User: The target is a phasin family protein from Desulfuromonadaceae.

Target sequence: MQEENEPKTEKKSNIEEMWNTALKTTQDTVKSLVRPATCYVQAAQKKIELTILSRKIAMAQSDLGKRIDQARDNQVANVFEDAEVKAALETLDPLKKTAAKLKEEIDNLQNQVCPAPPEDNEPKA

Starting binder: MDFFERLREEAEDVEDEDEVDEVFDEAEEIMVEALKSAGASPDALDQIRELFDTLRDAKKRLLRLLN

Predicted complex (target, then binder):
């Protein structure tokens, strides 16, 4: 008889199996749409990446606000010289730079590569 | 990094199940819009929505493990 009763690893592996199954089915579904979907799917993937990044930026901005408030409460003469405020800015600044680049990549994909849908008066790429 | 790993990474930063719902709802609509624009059938769009539901449920389960 074995004594192990706590399957933390088992719960995590079940969740990983769910993710792998969803990934496999997503890839198969996208493959069924291959030619016309490739450009739109690339743009969508970058938009989803930007959505995730935008939420990370919001969280980093909230953390920055908390650190500034704490530095004020601790009577730091210049809150932007506080070590935790500086660390929060070091986290936030690269995220914003990456988001700006990603926005430009999305615009380029939609304007240059994707065929425009047939619409009443929309200009062509 | 594919979108699956991106969603997992976002879920690690999220501690609130309602925020998980917001992130995954937005990601789902972005992908559905793209596939719809590419001419995807309603069945394909339904499959994508089910996949995002599965990913959302997996993240909520991960949150319960951390809490």
């Amino acid at each position: 008889m074995q004594e192990e009763n706590e399957p933390k690893t088992e719960k995590k592996s079940n969740i990983e199996e769910m993710w792998n199954t969803a990934l496999k089915t997503t890839q198969d579904t996208v493959k069924s749409l291959v030619r016309p979907a490739t450009c739109y799917v690339q743009a969508a993937q970058k938009k989803i990446e930007l959505t995730i990044l935008s939420r990370k930026i919001a969280m980093a901005q909230s953390d920055l606000g908390k650190r500034i408030d704490q530095a004020r409460d601790n009577q730091v003469a210049n809150v932007f010289e506080d070590a935790e405020v500086k660390a929060a800015l070091e986290t936030l600044d690269p995220l914003k730079k990456t988001a700006a680049k990603l926005k430009e990549e999305i615009d380029n994909l939609q304007n240059q590569v994707c065929p425009a849908p047939p619409e009443d008066n929309e200009p062509k790429a | 990094m594919d979108f699956f790993e991106r969603l997992r990474e976002e879920a690690e930063d999220v501690e609130d199940e309602d925020e998980v719902d917001e992130v995954f709802d937005e990601a789902e609509e972005i992908m559905v819009e793209a596939l719809k624009s590419a001419g995807a059938s309603p069945d394909a769009l339904d499959q994508i929505r089910e996949l995002f539901d599965t990913l959302r449920d997996a993240k909520k389960r991960l949150l319960r493990l951390l809490n």

Expert: Every structure and binding outcome here comes from computational prediction, and none has been measured.

User: Compared with the starting binder as parent, does L to N at position 35 improve predicted binding?

Expert: No, predicted binding declines. L35, on the binder's second helix, only grazes the target's L33 and V41, yet with asparagine the binder cannot be placed reliably. A polar amide probably suits these hydrophobic neighbors poorly.

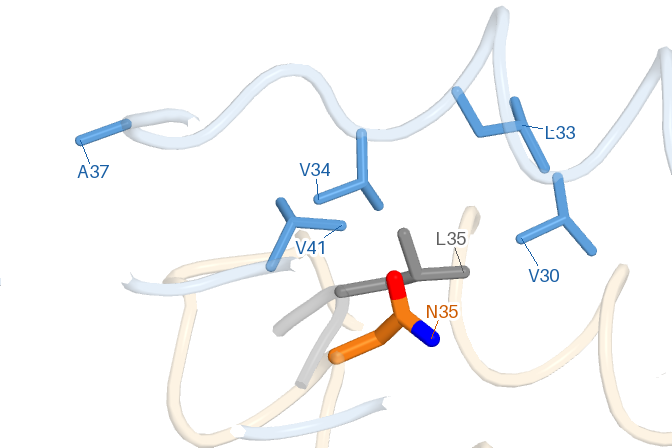
L to N at position 35 near the target's L33 and V41, with the old side chain gray, the new one orange and target residues blue. Dashes in these pictures mark polar contacts in a single prediction; the text goes by what most predictions agree on, which may be fewer bonds.

User: Label L to W at position 35 as a predicted gain, loss or neutral.

Expert: A predicted loss, again without a dependable pose. Tryptophan is hydrophobic but much bulkier than leucine, so the two substitutions together suggest that size matters here as well as polarity. L35 stays.

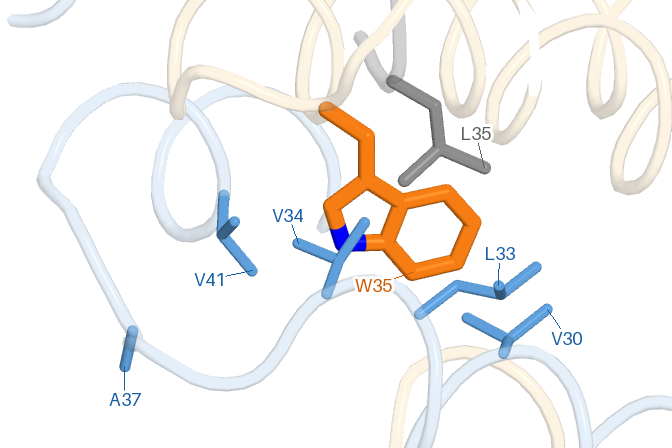
L to W at position 35, with the target's L33, V34 and V41.

User: Is a design with E to K at position 10 and E to G at position 26 expected to keep, gain or lose binding?

Expert: Likely to lose binding. In the parent, E10 on the first helix rests against the target's I52, and E26 on the second against T51. The new arrangement is uncertain. Lysine may be repelled by the target's nearby R55 and K56, while glycine removes a side chain and tends to loosen helices. Either could be responsible.

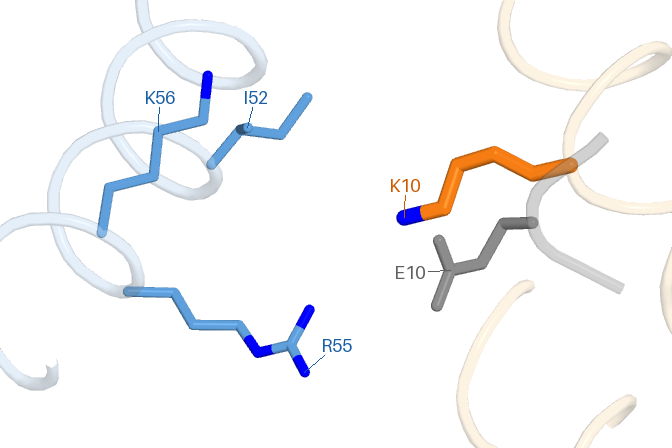
E to K at position 10, with the target's I52, R55 and K56.

User: If we swap in A to L at position 34 and S to L at position 37, does the modelled hold change?

Expert: Yes, the modelled hold weakens. Both small residues on the second helix lie against the target's Y40, and the double mutant has no convincing pose. The leucines may crowd the aromatic ring, though their separate effects are unknown.

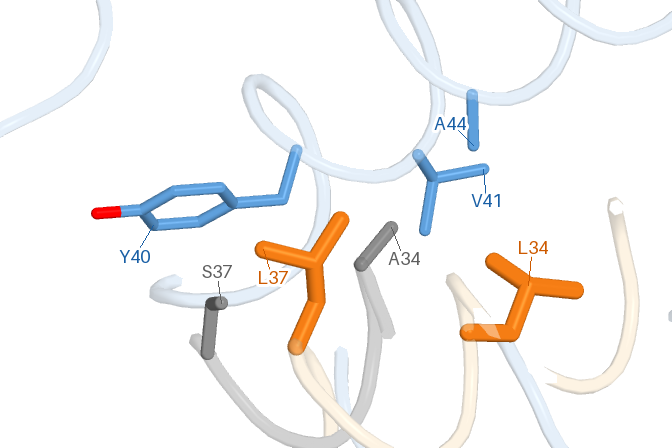
A to L at position 34 and S to L at position 37, overlaid on the parent's pose near the target's Y40.

User: Do I to L at position 30 and R to Y at position 61 improve predicted binding over the parent?

Expert: No, it is predicted to fall. The binder's I30 nestles among the target's A44, K47 and I48, while R61, on the third helix, leans on I15. No trustworthy complex emerges. One mutation reshapes a hydrophobic contact and the other trades a flexible, charged side chain for a ring, and this design cannot separate them.

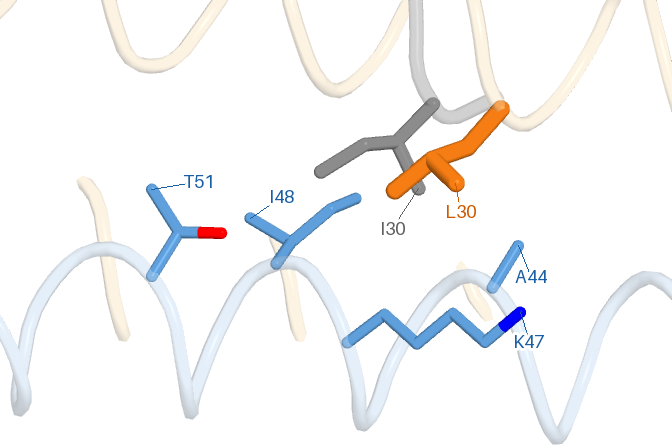
I to L at position 30, with the target's A44, K47 and I48.

User: Gain, loss or neutral for A to R at position 34?

Expert: A computed loss. The binder's A34 sits against the target's Y40, and with arginine its placement becomes unclear. Both larger residues tried here appear in weaker designs, which suggests there is little room.

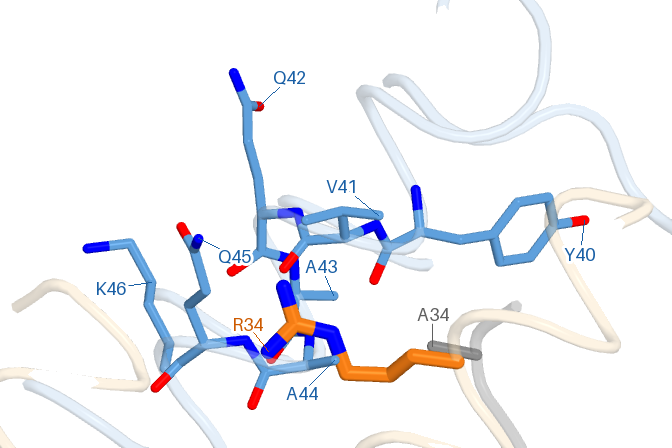
A to R at position 34, overlaid on the parent's pose near the target's Y40 and A44.

User: Should A to I at position 58 keep, gain or lose binding?

Expert: It is expected to gain binding. On the third helix, A58 meets the target's W19, whereas isoleucine reaches M18 too. The larger hydrophobic side chain plausibly fills space between them.

Contacts shift elsewhere as well. The binder's F3 picks up the target's A44, and its Q47 and L51 pick up T29, while M31, L51 and T54 let go of the target's I48, T25 and A22, respectively. This design becomes the parent.

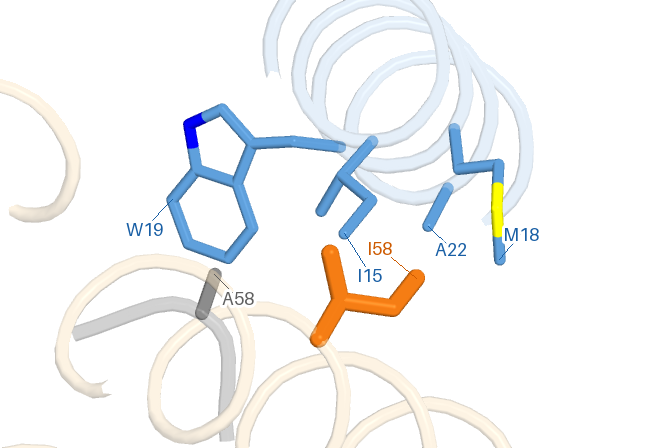
A to I at position 58, with the target's M18 and W19.

User: With F to D at position 4, F to L at position 24, E to Y at position 26 and A to R at position 27, does the binder hold on any differently?

Expert: Yes, it is predicted to lose hold. In the parent, F4 on the first helix covers the target's L23, T26, Q27 and V30. The binder's F24, E26 and A27 meet the target's W19, T51 and I48, respectively. The mutant's pose is unresolved. Putting charges against hydrophobic surfaces at positions 4 and 27 looks costly, but no single mutation can be blamed.

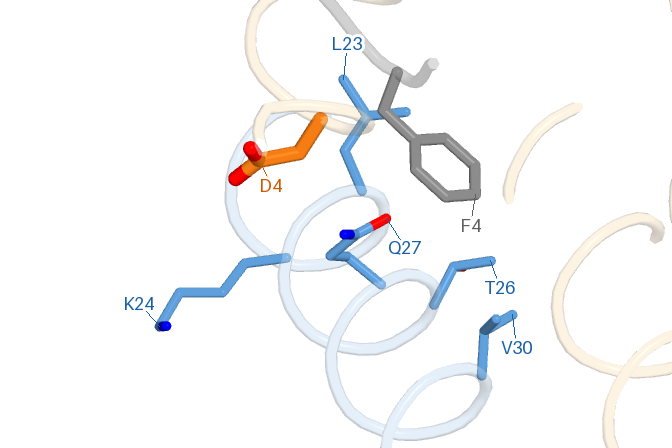
F to D at position 4, with the target's L23, T26, Q27 and V30.

User: Does I to L at position 30, on its own, improve on the parent?

Expert: No, computed binding drops. I30 fits against the target's A44, K47 and I48, and leucine leaves the docking uncertain. The two residues are the same size but branch at different carbons, so shape seems to matter here.

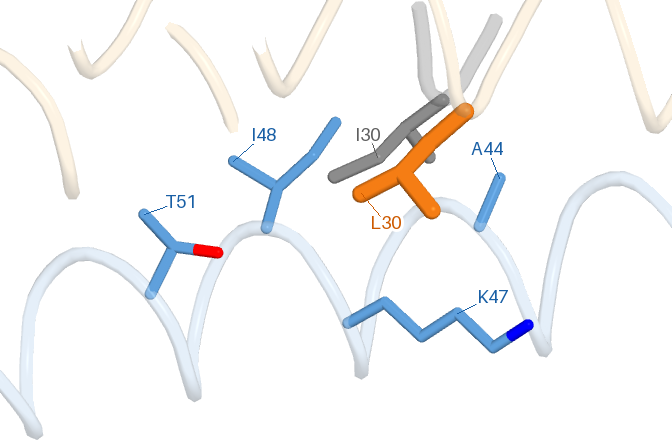
I to L at position 30, beside the target's A44, K47, I48 and T51.

User: How would you label F to I at position 24: gain, loss or neutral?

Expert: A loss, by prediction. F24, on the second helix, contacts the target's W19, and the isoleucine version finds no reliable placement. A shorter, branched side chain probably cannot replace the phenyl ring against tryptophan.

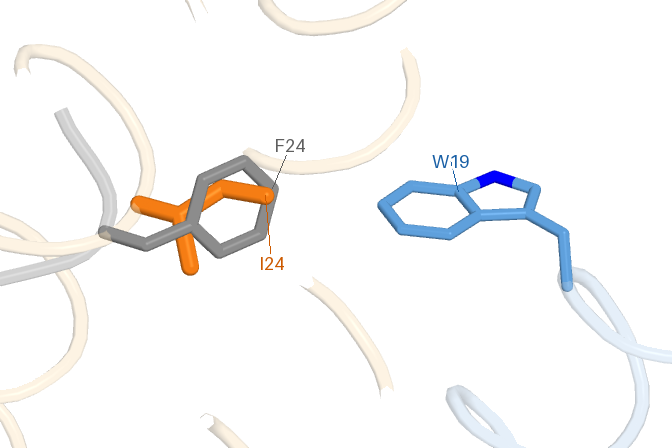
F to I at position 24, with the target's W19.

User: Is binding expected to be kept, gained or lost with A to G at position 11, A to R at position 44, L to Y at position 51 and L to F at position 62?

Expert: Likely to lose binding. Position 11 has no consistent target contact either way. On the third helix, A44 sits against the target's L33, whereas arginine only brushes T29 and S32. Y51 keeps leucine's contacts with the target's T26 and T29 and adds T25. F62 keeps the target's I15 but exchanges E16 and W19 for K12.

Elsewhere, the binder's M31, A38 and A40 gain contacts while F3, F4 and L35 lose some. Weaker packing on the target's L33 and W19 at the mutated sites could explain the decline, but the effects are entangled.

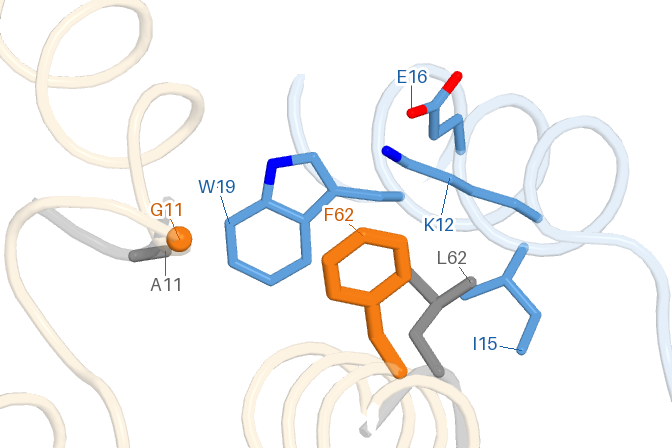
L to F at position 62 and A to G at position 11, with the target's K12, I15, E16 and W19.

User: If we swap in R to M at position 8 and F to I at position 24, does the hold change?

Expert: Yes, the computed hold loosens. R8, on the first helix, hydrogen bonds to the target's N20 and lies against L23. Methionine keeps L23 and adds W19, but gives up the hydrogen bond. I24 only skims W19, and the binder's F3 leaves the target's A44. Since the mutation at 24 is already unfavorable alone, methionine's own effect remains unclear.

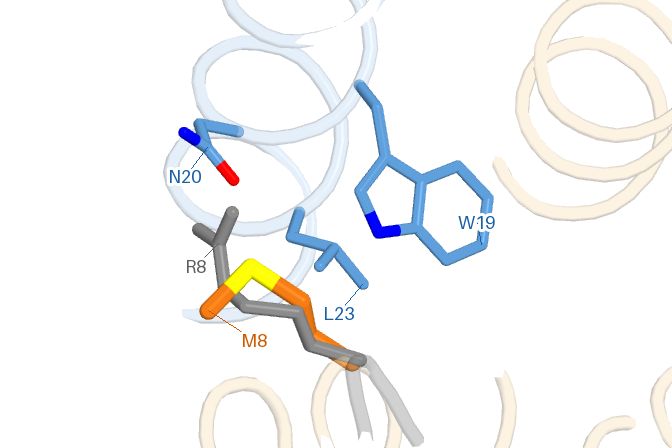
R to M at position 8, with the target's W19, N20 and L23.

User: Compared with the parent, does F to P at position 4 improve predicted binding?

Expert: No, predicted binding worsens, and the complex is poorly defined. Proline removes the broad ring that covers the target's L23, T26, Q27 and V30, and may also distort the first helix. Like the aspartate design, this suggests the patch needs a large hydrophobic partner.

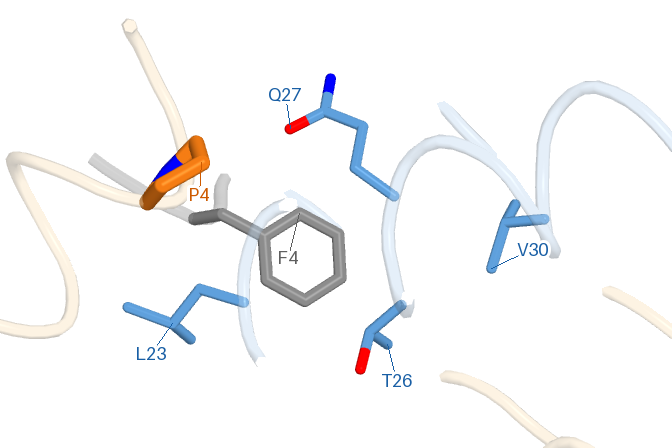
F to P at position 4, beside the target's L23, T26, Q27 and V30.

User: Gain, loss or neutral for E to Q at position 33, S to M at position 37, A to Y at position 38 and L to M at position 65?

Expert: A large predicted loss. In the parent, E33 makes no lasting target contact, S37 and A38 meet the target's Y40 and V34, and L65 on the third helix rests on K11, K12 and I15. No credible pose remains. Bulk at 37 and 38 may obstruct the second helix's close approach, though neither mutation is tested alone.

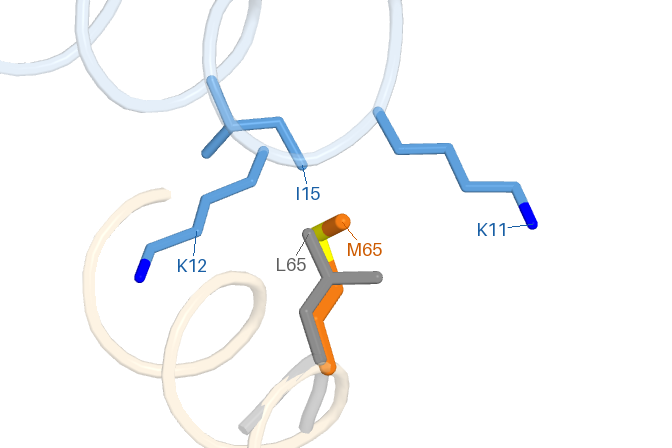
L to M at position 65, overlaid on the parent's pose near the target's K11, K12 and I15.

User: Should M to S at position 1, A to V at position 40, Q to R at position 47 and L to H at position 51 keep, gain or lose binding?

Expert: They are expected to gain binding, by a wide margin. H51 keeps leucine's contacts with the target's T26 and T29, adds T25, and hydrogen bonds to T26 and T29. Its polar ring seems well suited to these threonines. V40, in the loop before the third helix, reaches the target's L33, where alanine had no stable contact.

Position 1 remains marginal, R47 loses glutamine's contact with the target's T29, and the binder's A11 now meets W19. H51 and V40 are plausible contributors, but neither is isolated. All these mutations pass into the new parent.

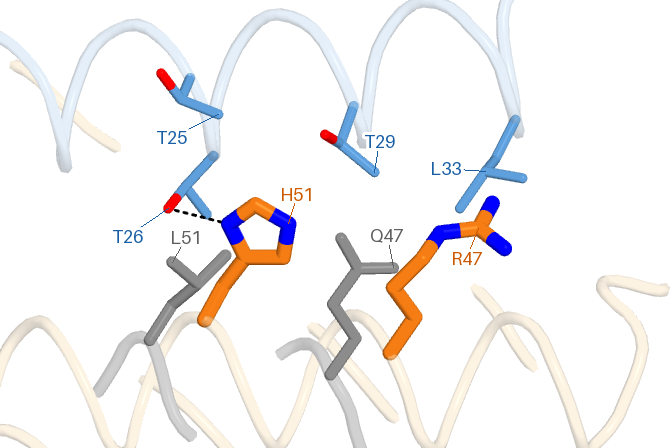
L to H at position 51 and Q to R at position 47, with the target's T25, T26, T29 and L33.

User: With E to L at position 10 and I to V at position 48, does the binder hold on any differently?

Expert: Yes, it is predicted to hold on better. The binder's E10 touches the target's I52 and forms a salt bridge with R55. Leucine gives up that charge pair but spreads across the target's I48, T51, I52 and R55. On the third helix, shortening the binder's I48 to valine leaves only light contact with the target's T29 and L33.

The binder's F4, L7 and E9 gain packing, while R6 loses its salt bridge to the target's E49, and K59 and L62 leave W19. Broader hydrophobic packing may outweigh these losses, although the mutations are tested only together. Both are carried forward.

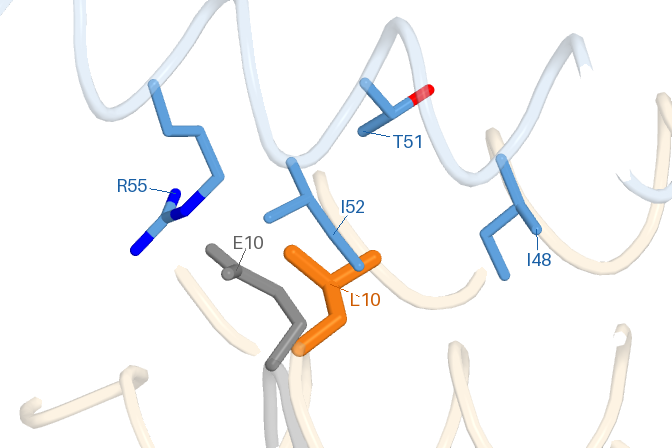
E to L at position 10, with the target's I48, T51, I52 and R55.

User: Which design is best overall, and what does this target want from a binder?

Expert: The best is that last design, with a confidently modelled interface and far better predicted binding than the start: SDFFERLRELAEDVEDEDEVDEVFDEAEEIMVEALKSAGVSPDALDRVREHFDTLRDIKKRLLRLLN

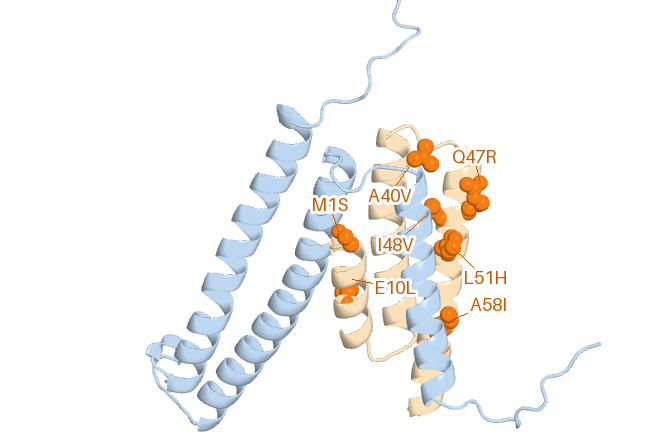
The whole final complex, with the target pale blue, the binder pale orange and side chains that differ from the start as orange spheres.

The predictions favor well-fitted hydrophobic packing. The clearest evidence from single mutations supports the binder's I58 against the target's M18 and W19, aromatic F24 on W19, and F4 across L23 to V30. It also supports branched I30 against the target's A44, K47 and I48, medium-sized L35 near V30 and V34, and small A34 beside Y40.

Combined mutations suggest, less firmly, that the binder benefits from hydrogen-bonding H51 at the target's T26 and T29, V40 on L33, and L10 around I52. The final model also retains polar links from the binder's R8 to the target's N20, and from its E19 to R55.

The predictions argue against bulky residues at binder position 34, and possibly 37 and 38, against polar or oversized residues at 35, and against removing the rings at 4 and 24. Even leucine for isoleucine at 30 is disfavored, so matching shape appears as important as hydrophobicity.